# Designing a minibinder against an Aha1-like domain

The surface this binder covers has two parts: one face of a target helix, and the loops that lie beside it. The target is the Activator of Hsp90 ATPase homologue 1/2-like C-terminal domain-containing protein from Thalassospira, possibly a single domain of it. The binder is a helical miniprotein of 90 residues.

Target sequence: MTPLKNPDLAPIRFELTLAVDPEDAFEAFTSGFGDWWPIETHSISKKDCKTVEFNPGVGGEIIERAKGKDDIPWGRVRSWQPGEHLSFTWHPGWNAGDFTLVEVSFDLNDFGRCVIRLEHKAWENVGDIAPALREGYLKGWEFAFGECFGNYLRQKR

Starting binder: MELSEEKRVRVFIEFFKEYKEKIEEAFDKNPEFFFFFKYFKEDAKENEGDLKNEEILEILEKERKAFLKILKKMGEKELLKAYDKALKNQ

This is the structural model for those sequences.
């Protein structure tokens, strides 16, 4: 069992608090994924990337579609609780069998605002290269979730 | 023989610039590292002139170590030899 106190393998955590309903935030995160994700700079196909689709429900695939290239799976939904909780595996372009896990929760705080928490974890599943992968995602989620998704939600107010 | 952290990072950035095309090709073949490579390039470009700053140096040294582990995992023996040679020529 890997202790939670190993900083090289610790979950990545980000949080947003916005004046939206949790169900709207959930819908924005999922069905709106291809609208807010920065596909030209944060995808495997870069400028050739046409979209990233987030298919709903347990077993739904998160998949990059690109011009003139095979589709690239990023992950698969593990739990689907609209307005409350979402989890999916994360392994864009990785070898078969290697994965991490992203969990997203949606709650109301005492002031009636939605608190959206993202946690990217299970880094022990990818072996000794996990700290290097995790390092890139610290900045990647800060931009994609913290800035891009946050701005997308603010526009939906 | 023993180099400071600052010198190791400076040599690494010079190595990265010299072998940029081959390094780009290696990362294109190993897309699992695309976030790391993207942000390393940005950090190196933004901060290469500030290696006397301890916080900057700490960030870049951590990235240098991770980068070398990634090259080893990719089987990039010639690139690793080139960096090792650059260190020894200091």
């Amino acid at each position: 069992m890997t202790p939670l106190k190993n900083p090289d393998l610790a979950p990545i955590r980000f949080e947003l608090t916005l004046a939206v309903d949790p169900e709207d935030a959930f819908e924005a995160f999922t069905s709106g994924f291809g609208d807010w994700w920065p596909i030209e700079t944060h995808s495997i196909s870069k400028k050739d990337c046409k979209t990233v689709e987030f298919n709903p429900g347990v077993g739904g695939e998160i998949i990059e579609r690109a011009k003139g290239k095979d589709d690239i799976p990023w992950g698969r939904v593990r739990s689907w609780q609209p307005g409350e909780h979402l989890s999916f595996t994360w392994h864009p372009g990785w070898n078969a069998g290697d994965f991490t896990l992203v969990e997203v929760s949606f709650d109301l705080n005492d002031f009636g605002r939605c608190v959206i928490r993202l946690e990217h974890k299970a880094w022990e599943n990818v072996g000794d290269i996990a700290p290097a992968l995790r390092e890139g995602y610290l900045k990647g989620w800060e931009f994609a979730f913290g800035e891009c998704f946050g701005n997308y939600l603010r526009q939906k107010r | 023989m023993e180099l400071s952290e600052e010198k190791r990072v400076r040599v690494f950035i010079e190595f990265f610039k010299e072998y940029k095309e081959k390094i780009e090709e290696a990362f294109d073949k190993n897309p699992e590292f695309f976030f790391f490579f993207k942000y390393f390039k940005e950090d190196a470009k933004e901060n290469e002139g500030d290696l006397k700053n301890e916080e900057i140096l700490e960030i870049l040294e951590k990235e240098r170590k991770a980068f070398l582990k990634i090259l080893k995992k990719m089987g990039e023996k010639e690139l690793l030899k080139a960096y090792d040679k650059a260190l020894k020529n200091q």

Every structure and outcome here comes from computation, and none from a laboratory measurement. Each mutant is made from the working design, the best so far, and compared with it.

## Binder helix 3 and the target helix

The first mutant combines K62R, K69I and K73H, and is predicted to bind much better. Binder K62 only grazes target E135, whereas R62 lies against it and forms a salt bridge. Binder I69 settles on target A132, and H73 keeps the old lysine's contact with target I129. The new ion pair and nonpolar contact plausibly both help, though their shares cannot be separated. This becomes the working design.

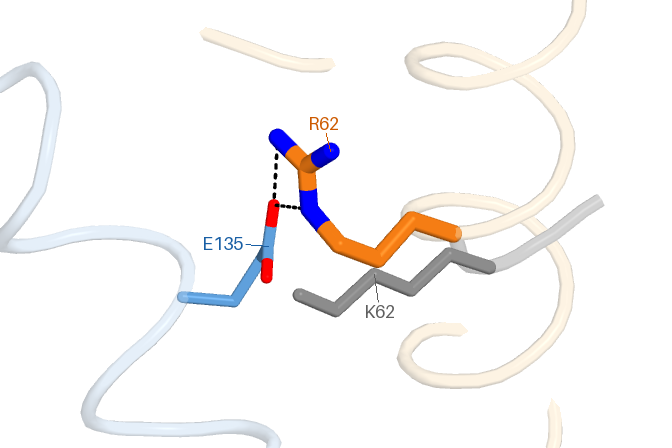
K62R beside target E135, with the old side chain in gray, the new one in orange and target residues in blue, as in all close-ups. Here and below, any dashes link polar atoms that lie close in one sampled model; a bond that most other predictions lack is treated as absent in the text.

## The binder loop and the start of helix 2

P31D with F33I is predicted to be strongly deleterious. Binder P31 rests on target I44 and G93, but aspartate keeps only I44. Binder F33 spans target I129 and L133, but the smaller isoleucine reaches only L133. Both mutations reduce coverage, and losing proline may also loosen the loop. The pair is dropped.

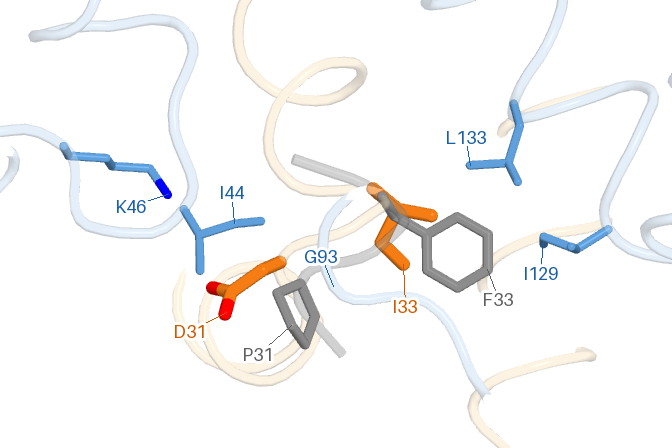
P31D and F33I with target I44, K46, G93, I129 and L133.

With P31F alone, predicted binding is much worse. The model cannot place this mutant reliably, so there are no new contacts to interpret. The spot against target I44 and G93 may suit a compact, rigid residue better than a large aromatic ring. Proline stays.

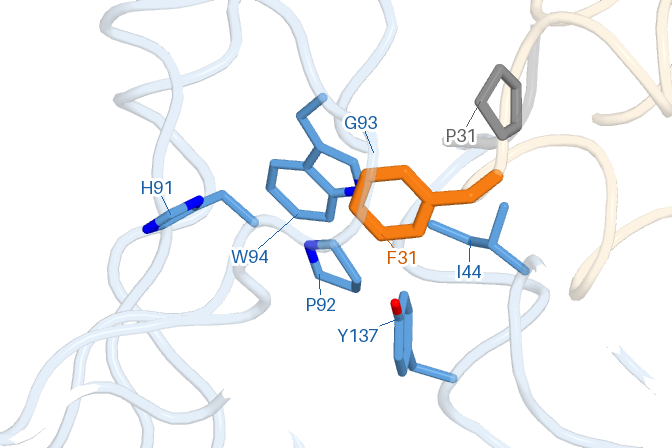
P31F laid onto the earlier design's pose, near target I44, P92, G93 and W94.

Combining F16Q and K38F also gives much worse predicted binding. Binder K38 lies against target T41 and H42, while F16, in helix 1, has no consistent target contact. Again the mutant's placement is uncertain. Glutamine at 16 could weaken the binder's own core, but either mutation may be responsible, and neither is kept.

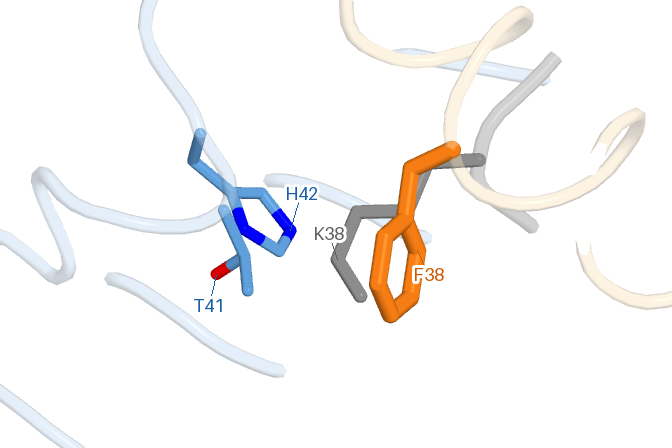
K38F with target T41 and H42.

E32D is predicted to bind worse and is set aside. Binder E32 touches target W94 and L133, and aspartate retains only W94. The charge is unchanged, so the likely cause is lost reach: the side chain is one methylene shorter.

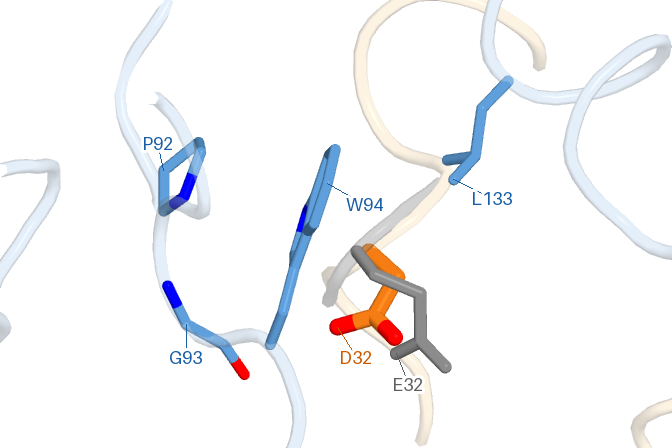
E32D with target P92, G93, W94 and L133.

The pair E32S and A66D is predicted to be deleterious and is not kept. Binder S32, also short, holds target W94 but loses L133. In helix 3, D66 brings a negative charge close to target E135, where alanine made an uncharged contact, and binder I69 loses target A132. Poor reach and repulsion could each contribute.

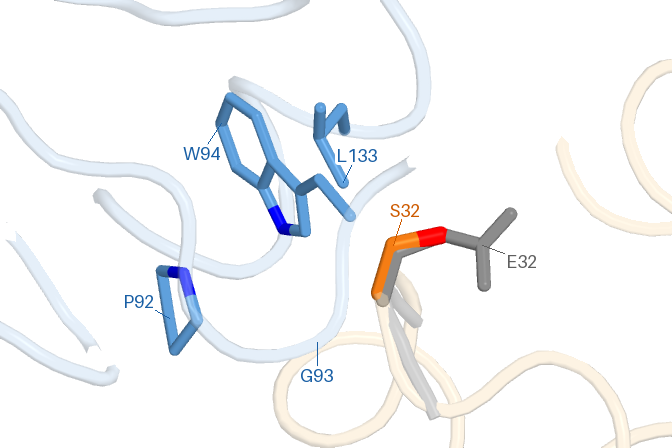
E32S with target P92, G93, W94 and L133.

E32K together with I59M is predicted to bind better, and both enter the working design. Binder K32 keeps target W94 and L133 and also reaches I129 in this model. It forms no salt bridge, which suggests that its long hydrocarbon stem is the useful part. Binder residue 59 only brushes target K139 before and after. The contacts point to lysine, although it is not tested alone.

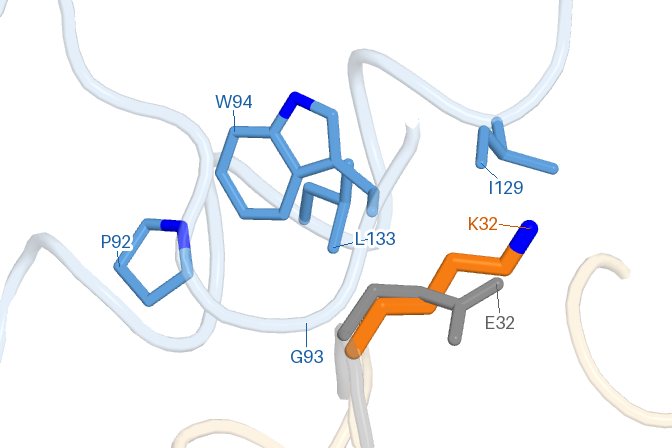
E32K with target P92, G93, W94, I129 and L133.

For K32R with D43E, the prediction is worse binding. Binder R32 touches target G93, W94 and I129 but gives up L133, as aspartate and serine did. Binder E43 preserves the salt bridge that D43 makes with target K139. Length and positive charge at 32 may therefore be insufficient without contact with L133, though E43 could share the blame. Both mutations are discarded.

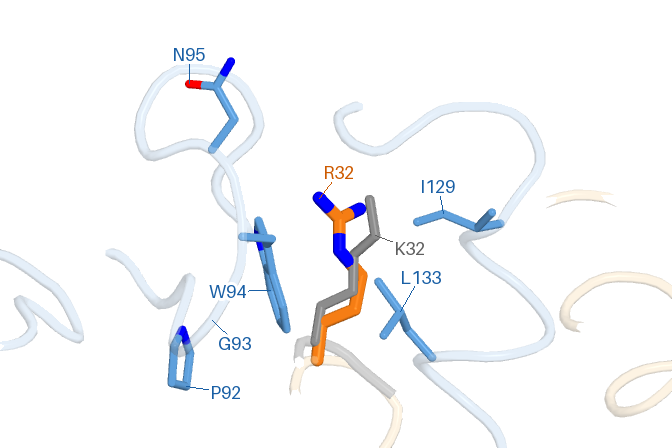
K32R with target G93, W94, I129 and L133.

## The edges of the site

K65Y is predicted to be neutral. Neither lysine nor tyrosine at this binder helix 3 position contacts the target consistently, so the ring has little to offer. Binder I69 gains a contact with target P131, to no evident benefit. K65 stays.

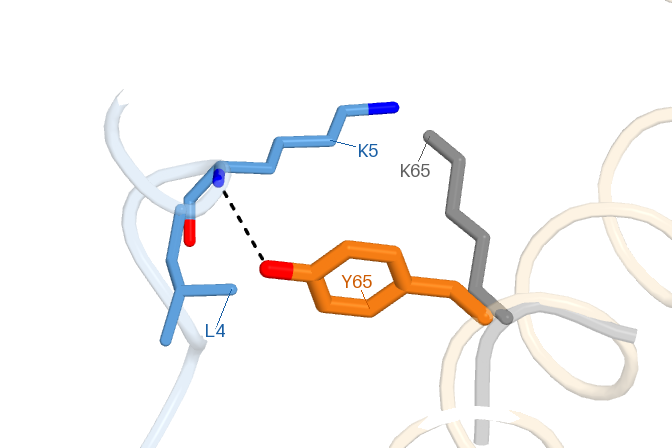
K65Y with target L4 and K5.

The single mutation K38Y is predicted to be beneficial and joins the working design. In the current model, binder K38 touches only target H42, while tyrosine covers both T41 and H42. Nearby, binder F34 trades its packing against target T41 and K46 for contact with I44 and a backbone hydrogen bond to K46. The broad ring probably helps seat helix 2 on this target loop. The earlier K38F came with F16Q, so it is no clean comparison of the two rings.

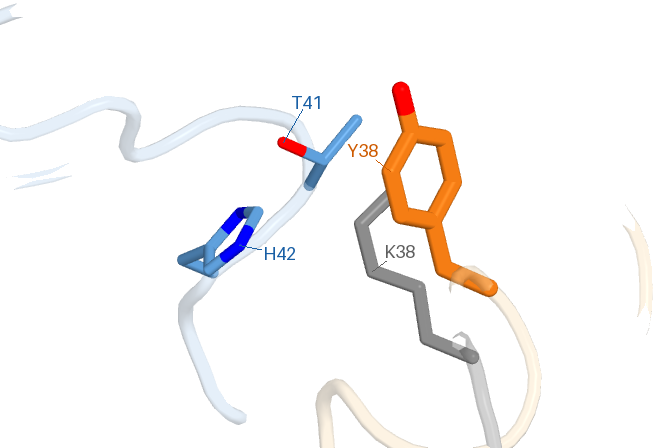
K38Y with target T41 and H42.

## The middle of the interface

The triple mutant P31A, K32F and F34I is predicted to bind far worse and is dropped. Binder A31 loses target G93. Binder F32 leaves target W94 for A132, L133, G136 and Y137, while binder F36 loses L133 and Y137, as though displaced. Binder F34 had covered target H42, S43, I44 and P92, but isoleucine merely skims K46. The binder seems to surrender much of its hold on the loops, though no single mutation can be blamed.

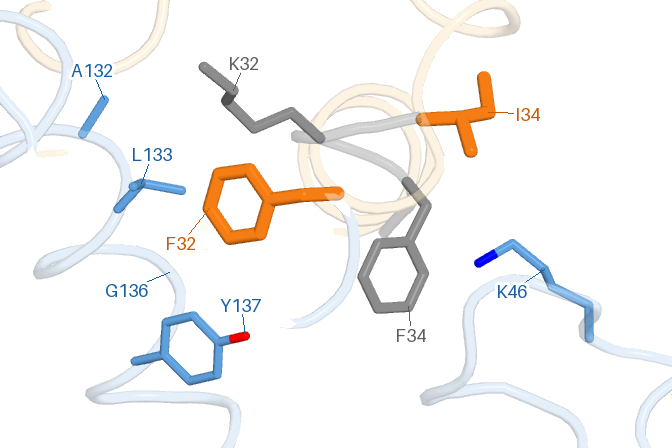
K32F and F34I, with the old binder laid onto the new pose, near target K46, A132, L133, G136 and Y137.

Together, Y38F, Y39F and A66L bring a large predicted loss in binding. Binder F38 keeps target H42 but loses T41. Binder Y39 hydrogen-bonds to target H42 and the backbone of K139. Phenylalanine can do neither, and it leaves H42 while gaining F143. Binder L66 exchanges target A132 for P131. The missing hydroxyls are plausible causes, as is the bulkier leucine. None of the three is kept.

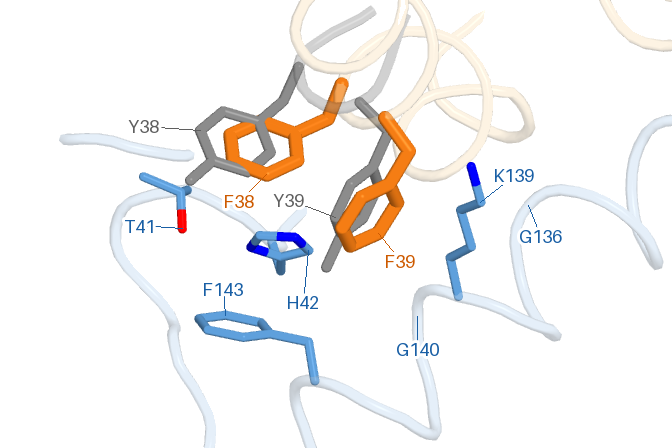
Y39F and Y38F with target T41, H42, K139, G140 and F143.

F35I with F36R leaves predicted binding about the same. Binder I35 keeps target H42, G136 and Y137 but loses G140. Binder R36 gives up target Y137, yet forms a salt bridge with E135 and a hydrogen bond to the backbone of A132. Elsewhere, binder D28 gains a salt bridge with target K46, while F34 loses its hydrogen bond to that residue. Gains and losses appear to cancel, and the working design keeps both phenylalanines.

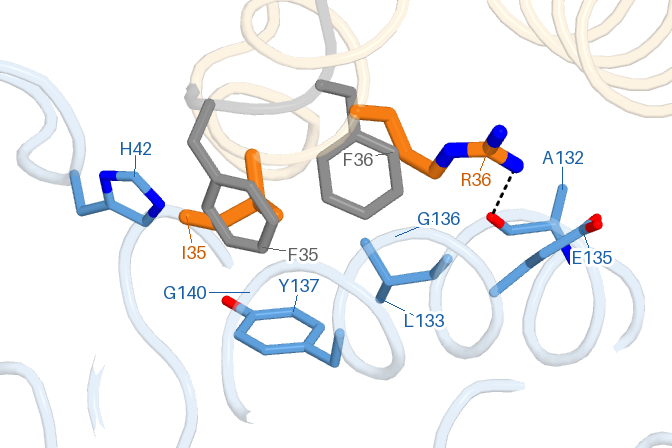
F36R and F35I with target H42, A132, L133, E135, G136, Y137 and G140.

R10K with Y39W is predicted to bind better, and both are carried forward. Binder residue 10, in helix 1, makes no consistent target contact in either form. Binder W39 keeps the hydrogen bond to target H42 and reaches F143, while losing G140 and the bond to the K139 backbone. Unlike phenylalanine, tryptophan offers both a large ring and a hydrogen-bond donor, which may let it span H42 and F143. It is the likelier source of the gain, though it is not isolated.

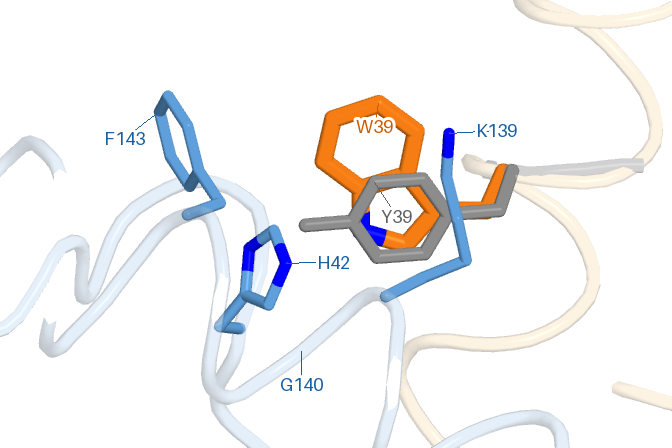
Y39W with target H42, K139, G140 and F143.

## Binder helix 3 beside target A132

A66V is predicted to be neutral, so alanine remains. Binder V66 touches the same target residues, A132 and E135. Binder W39 shifts toward target E135 and G136 and loses H42, hydrogen bond included. That bond therefore seems replaceable by other contacts.

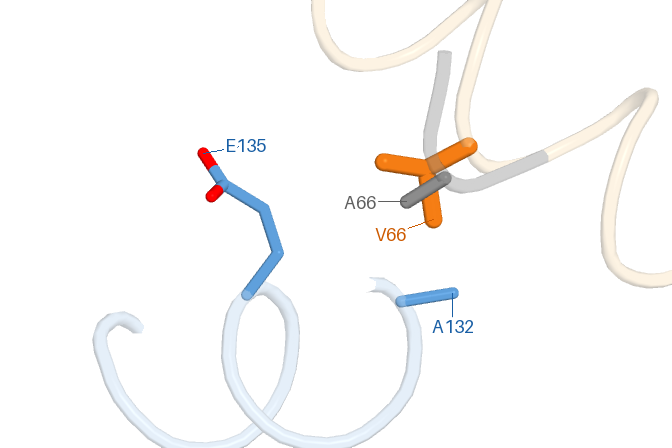
A66V with target A132 and E135.

## What this target wants from a binder

The best design overall carries R10K, E32K, K38Y, Y39W, I59M, K62R, K69I and K73H. It is predicted to bind far better than the start, with a confidently modelled interface.

Final binder: MELSEEKRVKVFIEFFKEYKEKIEEAFDKNPKFFFFFYWFKEDAKENEGDLKNEEILEMLERERKAFLIILKHMGEKELLKAYDKALKNQ

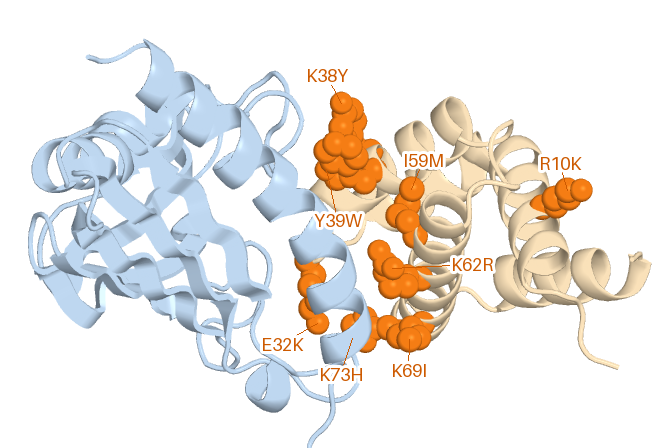
The final complex, with the target in pale blue, the binder in pale orange and the side chains that differ from the start as orange spheres.

The predictions favor a largely aromatic center. Binder F33, F35 and F36 cover the target helix at I129, L133, G136, Y137 and G140, although isoleucine at 35 with arginine at 36 is tolerated. Binder F34 and Y38 cover the target loop around H42, and W39, a large ring with a donor, links H42 to F143. In the binder loop, the models prefer proline at 31 and, at 32, a long, slender side chain such as lysine that reaches both target W94 and L133.

Around this center, they favor complementary charges, with binder R62 against target E135 and D43 against target K139. Target A132 suits nonpolar neighbors: alanine or valine at binder 66, and isoleucine at 69 and 70. Binder H73 adds cover for target I129.

The predictions argue against replacing binder P31 or shortening residue 32. On the less certain evidence of combined mutations, they also disfavor shrinking F33 or F34, removing the polar ring groups at 38 and 39, and placing an acid at 66 next to target E135.